Substitutions in a nanobody against a bacterial cold shock protein

The target is a bacterial cold shock protein: MANGTVKWFNATKGYGFIAPEDGGADVFVHIRQVEQSGMSELQDNQKVSYEVETGRNGKSQATNIQAA

The starting nanobody, numbered sequentially along its chain: QVQLVESGGGPVEAGGSLRLSCAASGRTDDIIQLAWFRQAPGKEREFLSVLEWYGGETSIADSVKGRFTMSRDPAKITVYLQMNGLKPEDTAVYYCAAMTTVTETGPYKASDVDDWGQGTQVTVSS

Folding the sequences together gives this model.
């Protein structure tokens, strides 16, 4: 589990980014992951916890996203 | 993985029009963006247009702005490229592309693409 702050999320685009608390690159968030937690969107500057999953093209995204 | 199948290519005379189609299947819930690229003989794949799947907003590369238009049919999970005023320089293989993860907001490059179609040939005669 990692902690971070939603940098921005745009439901019209279907994605956003989390700034990790510990620093490092922003982490992509797909709207489907937000919906799987029972939310329709994230708010800018919202605190979250999440897991990082590396996909088949070497790109990473946030999964198991929860309000902190 | 998203599967993409292009159609609608073929020969066309200069000044003519074609409409390309790209039907998506597989893990289509993962789609964030669908795009068109083309590859002319001896050249790298060139970005043409992108559609934001969730909102339907499109952007067109300056090189084809005013001649090419991208659109979608969300019920068929299909995007189109309408090409008007075709020139011999437009001869290329046209590729549909899917982005399911976005890592950068700069100019679109082939390395940004997660899944490619097989391509459809467009040949514009003078």
């Amino acid at each position: 589990m990692a902690n971070g702050t939603v940098k921005w999320f745009n439901a019209t685009k279907g994605y956003g980014f989390i700034a990790p608390e510990d620093g490092g690159a922003d982490v992509f968030v797909h709207i489907r992951q937000v919906e799987q937690s029972g939310m329709s969107e994230l708010q800018d500057n919202q605190k979250v916890s999440y897991e990082v999953e590396t996909g088949r093209n070497g790109k990473s995204q946030a999964t198991n996203i929860q309000a902190a | 993985q998203v599967q993409l199948v292009e159609s609608g290519g073929g020969p066309v005379e200069a000044g003519g029009s074609l409409r390309l189609s790209c039907a998506a299947s597989g893990r289509t819930d993962d789609i964030i963006q669908l795009a068109w690229f083309r590859q002319a003989p001896g050249k790298e794949r060139e970005f043409l247009s992108v559609l934001e799947w969730y909102g339907g907003e499109t952007s067109i590369a300056d090189s084809v702005k005013g001649r090419f238009t991208m659109s979608r049919d969300p019920a068929k999970i299909t995007v189109y490229l309408q090409m008007n005023g075709l020139k011999p320089e437009d001869t290329a293989v046209y590729y549909c592309a899917a982005m399911t993860t976005v890592t950068e907001t700069g100019p679109y490059k082939a390395s940004d693409v997660d899944d490619w179609g097989q391509g459809t040939q467009v040949t514009v005669s003078s």

All structures and binding effects described here are computed, and none is measured.

Trial 1. T101M/D114W, applied to CDR3 of the starting design, yields a much looser predicted binder. M101 still lies against target F28 and K59 but lacks the backbone hydrogen bond to K59. W114 rests on target R56 and N57, giving up the aspartate's salt bridge to K59 and hydrogen bonds to N57. Binder D112 also loses its bond to K59, so weaker polar anchoring of this lysine is a likely cause.

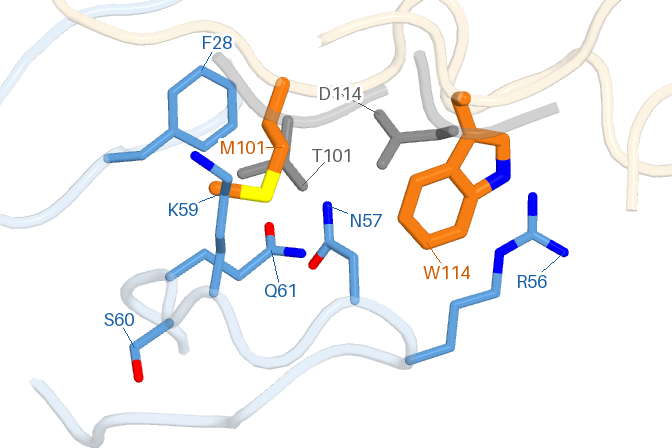
T101M/D114W near target F28, R56, N57 and K59, with old side chains gray, new ones orange and target residues blue. Throughout, dashed lines are the polar contacts of just the one model drawn; the description keeps to bonds found in a majority of the models.

Trial 2. Predicted binding by the CDR2 variant E52Y/Y54F trails that of the starting design. Y52 only grazes target K13 and Y15, as the glutamate did, and F54 keeps the tyrosine's contacts with target K13, G14 and I31. The contacts do not explain the decline.

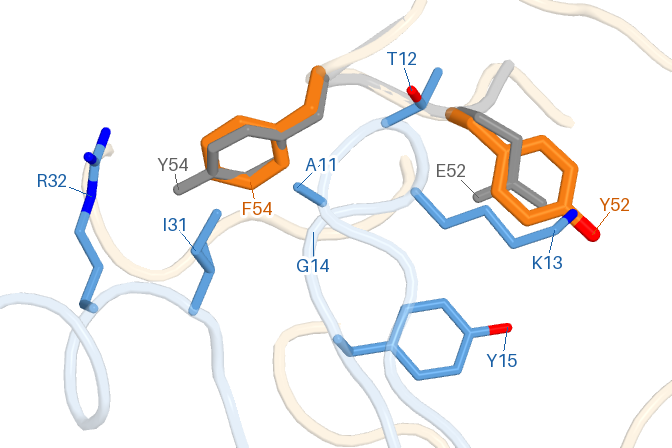
E52Y/Y54F beside target K13, G14, Y15 and I31.

Trial 3. Incorporating Y54W/V102W is predicted to reduce affinity sharply. In the starting design, Y54 lies against target K13, G14 and I31, and V102 in CDR3 meets the rings of target Y15 and F28. The variant cannot be placed reliably on the target. One or both tryptophans may be too bulky.

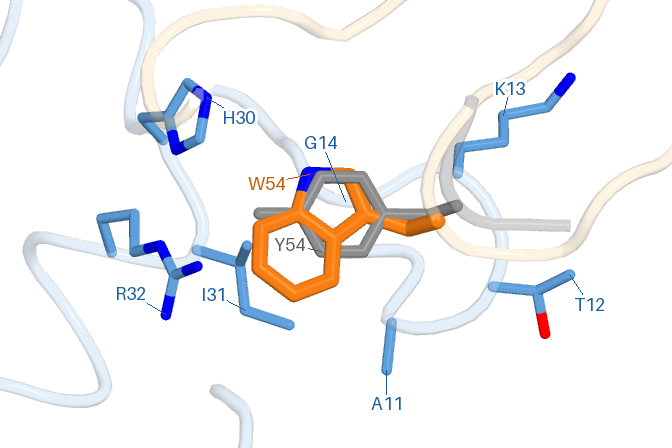
Y54W with target K13, G14, H30 and I31.

Trial 4. Swapping in E52R/T100F leaves a much weaker predicted binder. Both original residues are peripheral, E52 near target K13 and Y15, and T100 of CDR3 near target F28 and H30. The variant's binding geometry is uncertain, so repulsion between R52 and K13, or crowding by F100, remains conjecture.

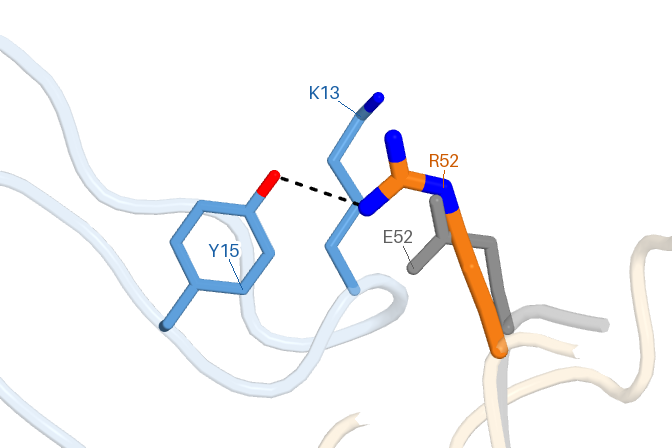
E52R near target K13 and Y15.

Trial 5. With Y54Q/D115Q, predicted affinity falls steeply. Q54 only brushes the target patch that the tyrosine ring covered. In CDR3, Q115 forms no lasting contact in place of the salt bridge to target R56, and binder D114 loses its backbone bond to that arginine. Two parts of the interface thus appear to loosen together.

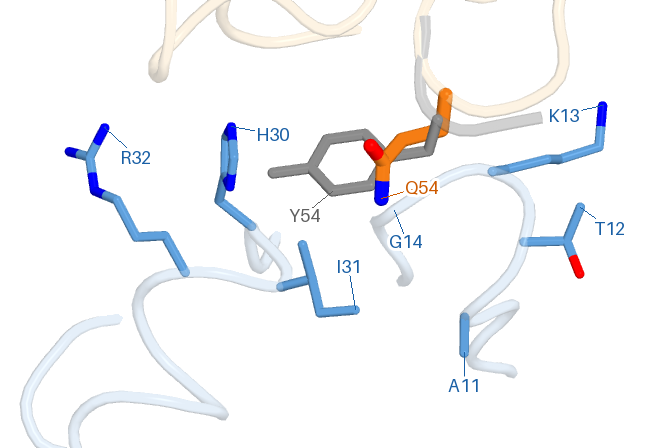
Y54Q alongside target A11 to G14 and I31.

Trial 6. T101I/T103W, applied to CDR3, yields a tighter predicted binder. I101 preserves the contacts with target F28 and K59, including the backbone hydrogen bond, and also reaches Q61. W103 lies against K59 as the threonine did, and binder E104 gains contact with target K7. The larger nonpolar side chains plausibly cover more of the lysine's hydrocarbon stem. This variant becomes the best design so far.

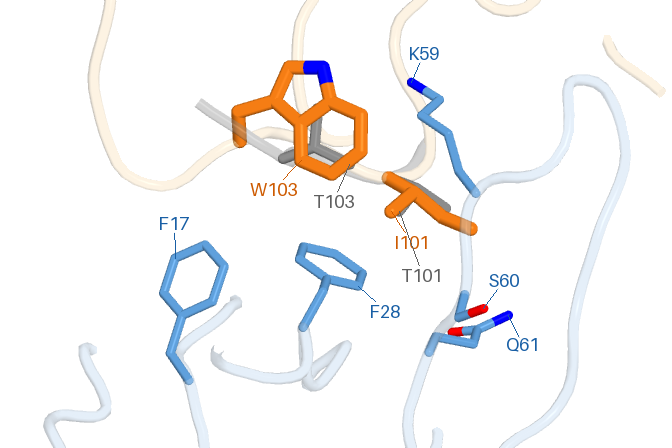
T101I/T103W with target F28, K59 and Q61.

Trial 7. Modelled binding by the Y54D variant falls short of the best design so far. D54 touches target T12 and K13 but leaves G14 and I31, and it forms no salt bridge with the lysine. Binder G55 loses its backbone bond to T12, while E52 gains a hydrogen bond to target Y15. A short acid seems a poor replacement for the ring's broad surface.

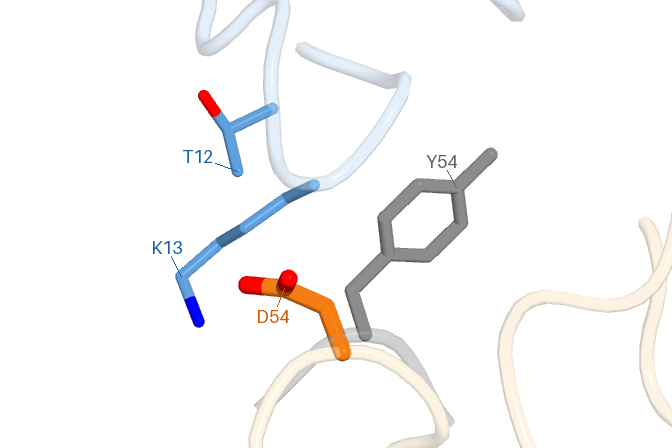
Y54D near target T12 and K13, with the earlier binder superimposed on the new pose.

Trial 8. Incorporating G55D in CDR2 is expected to boost affinity. The glycine's backbone hydrogen bond to target T12 gives way to a salt bridge between D55 and target K13. Binder I101 also gains contact with target S60, and D114 loses a hydrogen bond to target N57. The new charge pair, made with Y54 still in place, may account for the gain. G55D is carried forward.

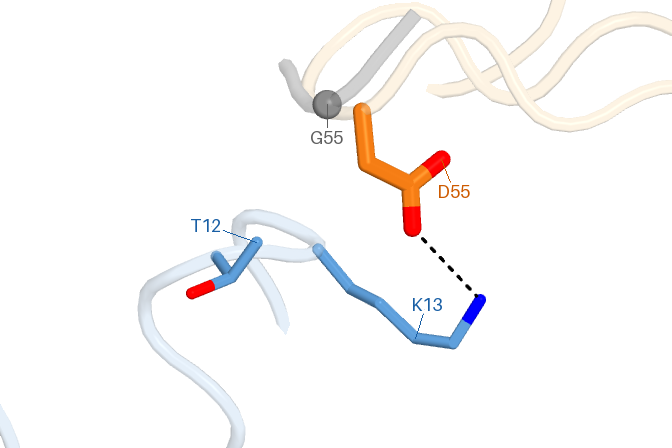
G55D beside target T12 and K13.

Trial 9. Swapping in D55E/T100I makes the binder much weaker in the prediction. E55 retains the salt bridge to target K13 and adds packing against T12 and K13, while I100, like the threonine, hardly reaches target F28 and H30. These contacts offer no explanation for the loss.

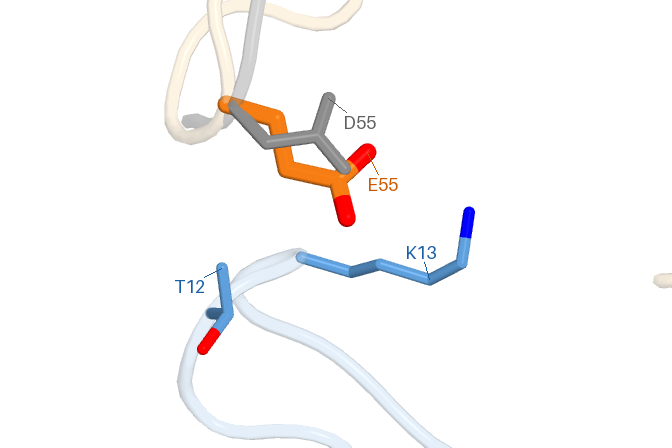
D55E with target T12 and K13.

Trial 10. With V102T/D115G, computed affinity drops markedly, and no dependable complex is obtained. V102T puts a hydroxyl where valine met target Y15 and F28, and D115G removes the side chain that paired with target R56. Either could be costly, and glycine may also make CDR3 more flexible.

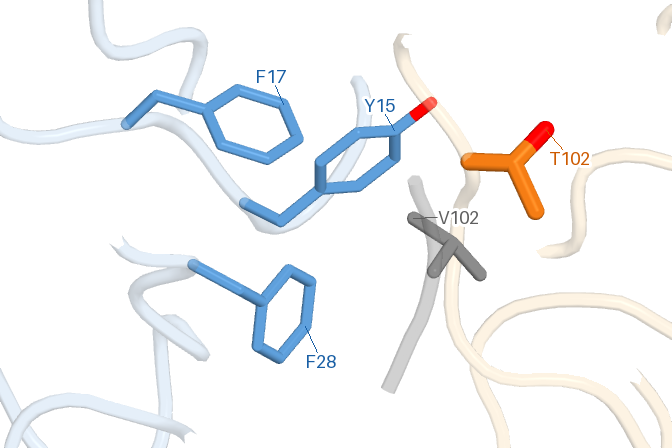
V102T near target Y15, F17 and F28, with the variant superimposed on the earlier design's pose.

Trial 11. Y54Q, applied alone, yields a looser predicted binder than the best design so far. Q54 stays against target K13 and G14 but loses I31, and a new salt bridge from binder E57 to K13 does not compensate. As with Y54D, the result suggests that the ring's reach to I31 is useful. The larger loss in trial 5 hints at an added cost from D115Q, although the backgrounds differ.

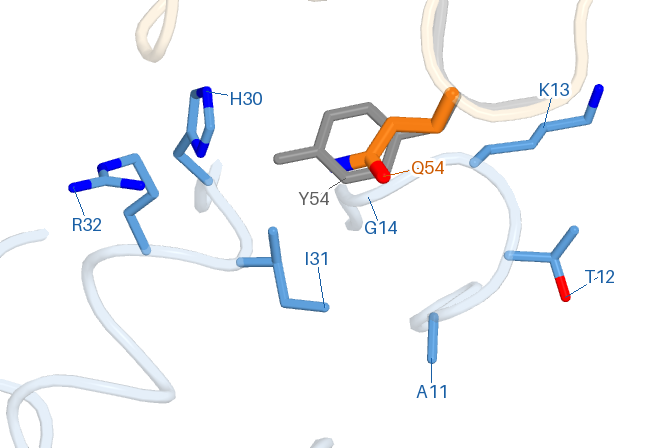
Y54Q with target K13, G14 and I31.

Trial 12. Predicted binding by the I101T variant resembles that of the best design so far. The restored threonine gives up target S60 and Q61 but keeps F28, K59 and the backbone hydrogen bond. The isoleucine's extra contacts therefore seem to add little, which points to T103W as the likelier source of the gain in trial 6. The design retains I101.

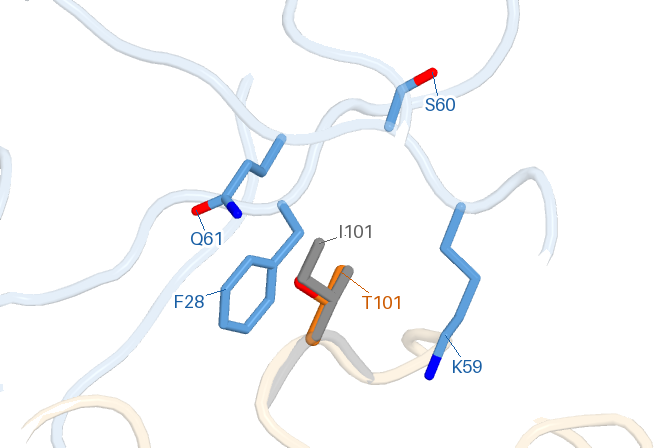
I101T with target F28, K59, S60 and Q61.

Trial 13. Incorporating D55F greatly reduces predicted affinity. Phenylalanine cannot form the aspartate's salt bridge with target K13, and the variant has no well-defined placement. Since uncharged glycine was tolerated here, nonpolar bulk is probably part of the problem.

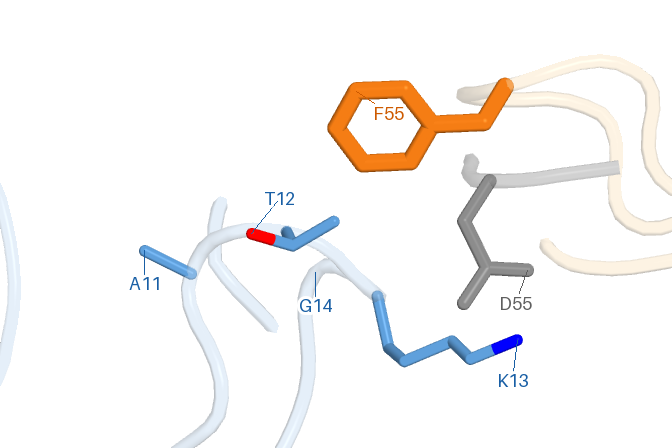
D55F near target A11, T12, K13 and G14.

Trial 14. Swapping in M99D/D115F, both in CDR3, leaves a stronger predicted binder. The methionine scarcely reached target K59, whereas D99 forms a salt bridge with it. F115 trades a salt bridge for packing against target R56, whose flat guanidinium group suits an aromatic partner. Elsewhere, binder D30 pairs with target R32, Y54 reaches target H30 and W103 reaches target G58, while the D55 bridge to K13 and the E104 packing on target W8 are lost. The two substitutions cannot be credited separately, and both enter the best design so far.

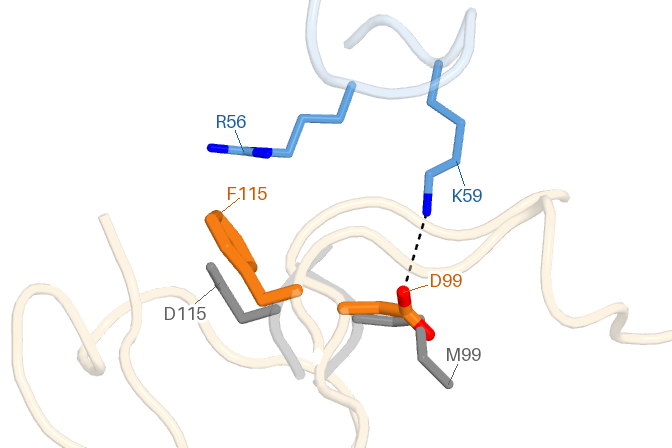
M99D/D115F with target R56 and K59.

Trial 15. With D55L/D114N, the expected affinity falls a long way. Before the change, D55 only skims target T12 and K13, and D114 lies against target R56 and forms a salt bridge with K59. Both acids are now gone, and the modelled complex is too uncertain to show what replaces their contacts.

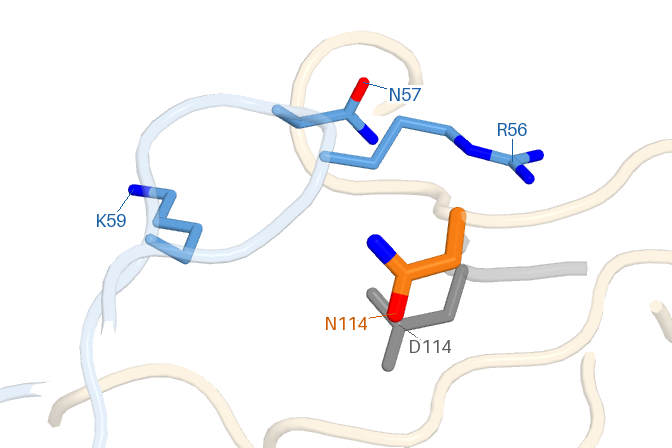
D114N near target R56, N57 and K59.

Trial 16. D55L, applied alone, yields a far looser predicted binder. L55 makes only glancing contact with target K13, but neighbouring binder Y54 loses target G14, H30 and I31. Position 55 thus seems to influence how the tyrosine sits, even when it contributes little direct contact. This substitution could account for trial 15 by itself, leaving the effect of D114N unresolved.

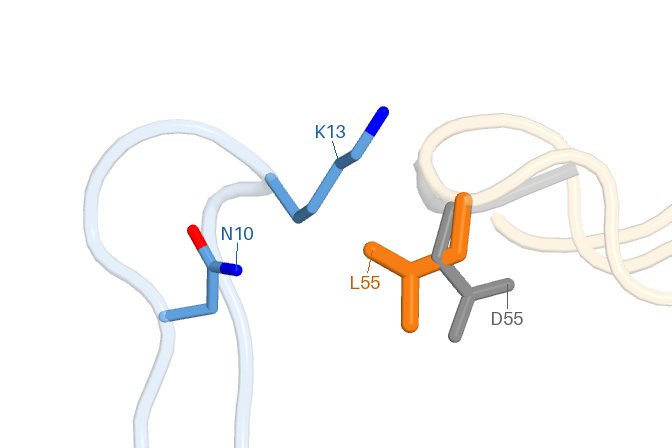
D55L near target N10 and K13, with the earlier binder superimposed on the new pose.

Trial 17. Computed binding by the CDR3 variant D112Q/F115T lags far behind that of the best design so far. Q112 keeps the backbone hydrogen bond to target K59, but T115 retains little of the ring's contact with target R56. Binder I32 also loses target F28, and W103 loses target G58. Reduced cover of R56 is a plausible cause, as is the removal of a negative charge near K59.

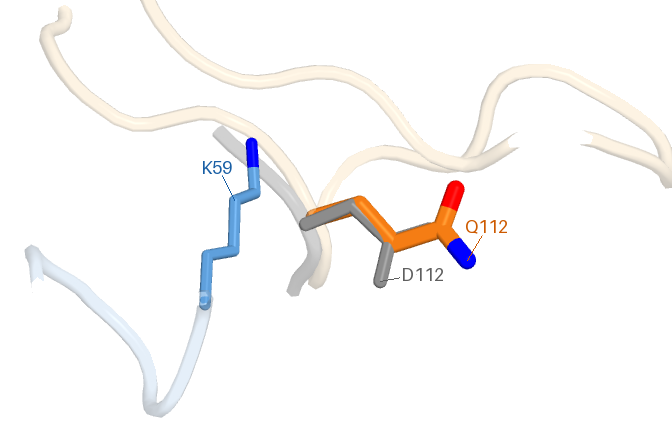
D112Q beside target K59.

Trial 18. Incorporating I32V/Y54F is predicted to lower affinity. In CDR1, the shorter V32 keeps target Y15 and F28 but no longer reaches H30. F54 keeps target K13 and G14 but loses H30 and I31. A hydrogen bond from binder E52 to Y15 and a renewed D55 salt bridge to K13 apparently do not offset the lost packing.

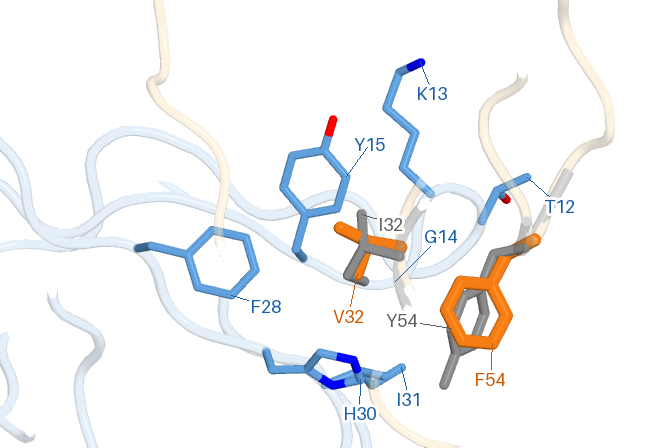
I32V/Y54F with target K13, G14, Y15, F28, H30 and I31.

The best design overall is that of trial 14, carrying G55D/M99D/T101I/T103W/D115F. It is predicted to bind far better than the starting design, with a confidently modelled interface.

Its sequence is: QVQLVESGGGPVEAGGSLRLSCAASGRTDDIIQLAWFRQAPGKEREFLSVLEWYDGETSIADSVKGRFTMSRDPAKITVYLQMNGLKPEDTAVYYCAADTIVWETGPYKASDVDFWGQGTQVTVSS

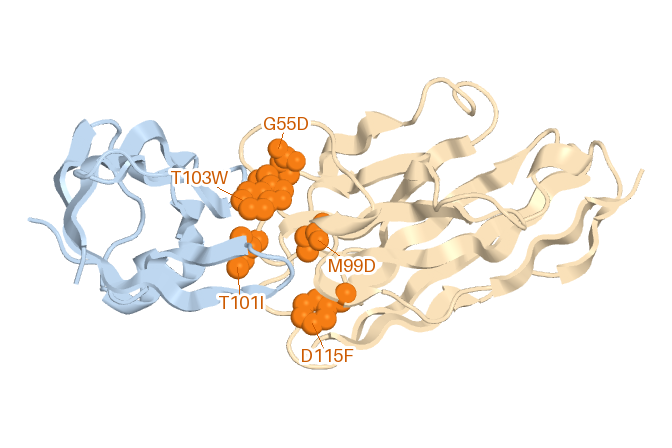
The final complex, with the target pale blue, the binder pale orange and the side chains that differ from the start as orange spheres.

The predictions favor a binder that covers the target's exposed aromatic residues and engages the basic residues around them. Binder I32 and V102, both branched and nonpolar, cover target Y15 and F28, although neither was varied alone. Tyrosine is preferred at binder position 54, where it spans target K13, G14, H30 and I31. Aspartate does best at position 55, and acidic D29 and D30, never varied, pair with target R32.

Target K59 is the focus of CDR3. The favored arrangement surrounds it with the acids D99 and D114, backbone hydrogen bonds from positions 101 and 112, and a tryptophan at 103. Isoleucine and threonine serve about equally at 101. Binder F115, in combination with D99, suits target R56, and E104 pairs with target K7.

The predictions argue most directly against leucine or phenylalanine at binder position 55, and against aspartate or glutamine at 54. Paired substitutions also caution against replacing V102, removing the acid at 112 or 114, placing glutamine, glycine or threonine at 115, and enlarging the peripheral residues 52 and 100. An added salt bridge is not enough to raise predicted affinity when existing packing is lost with it.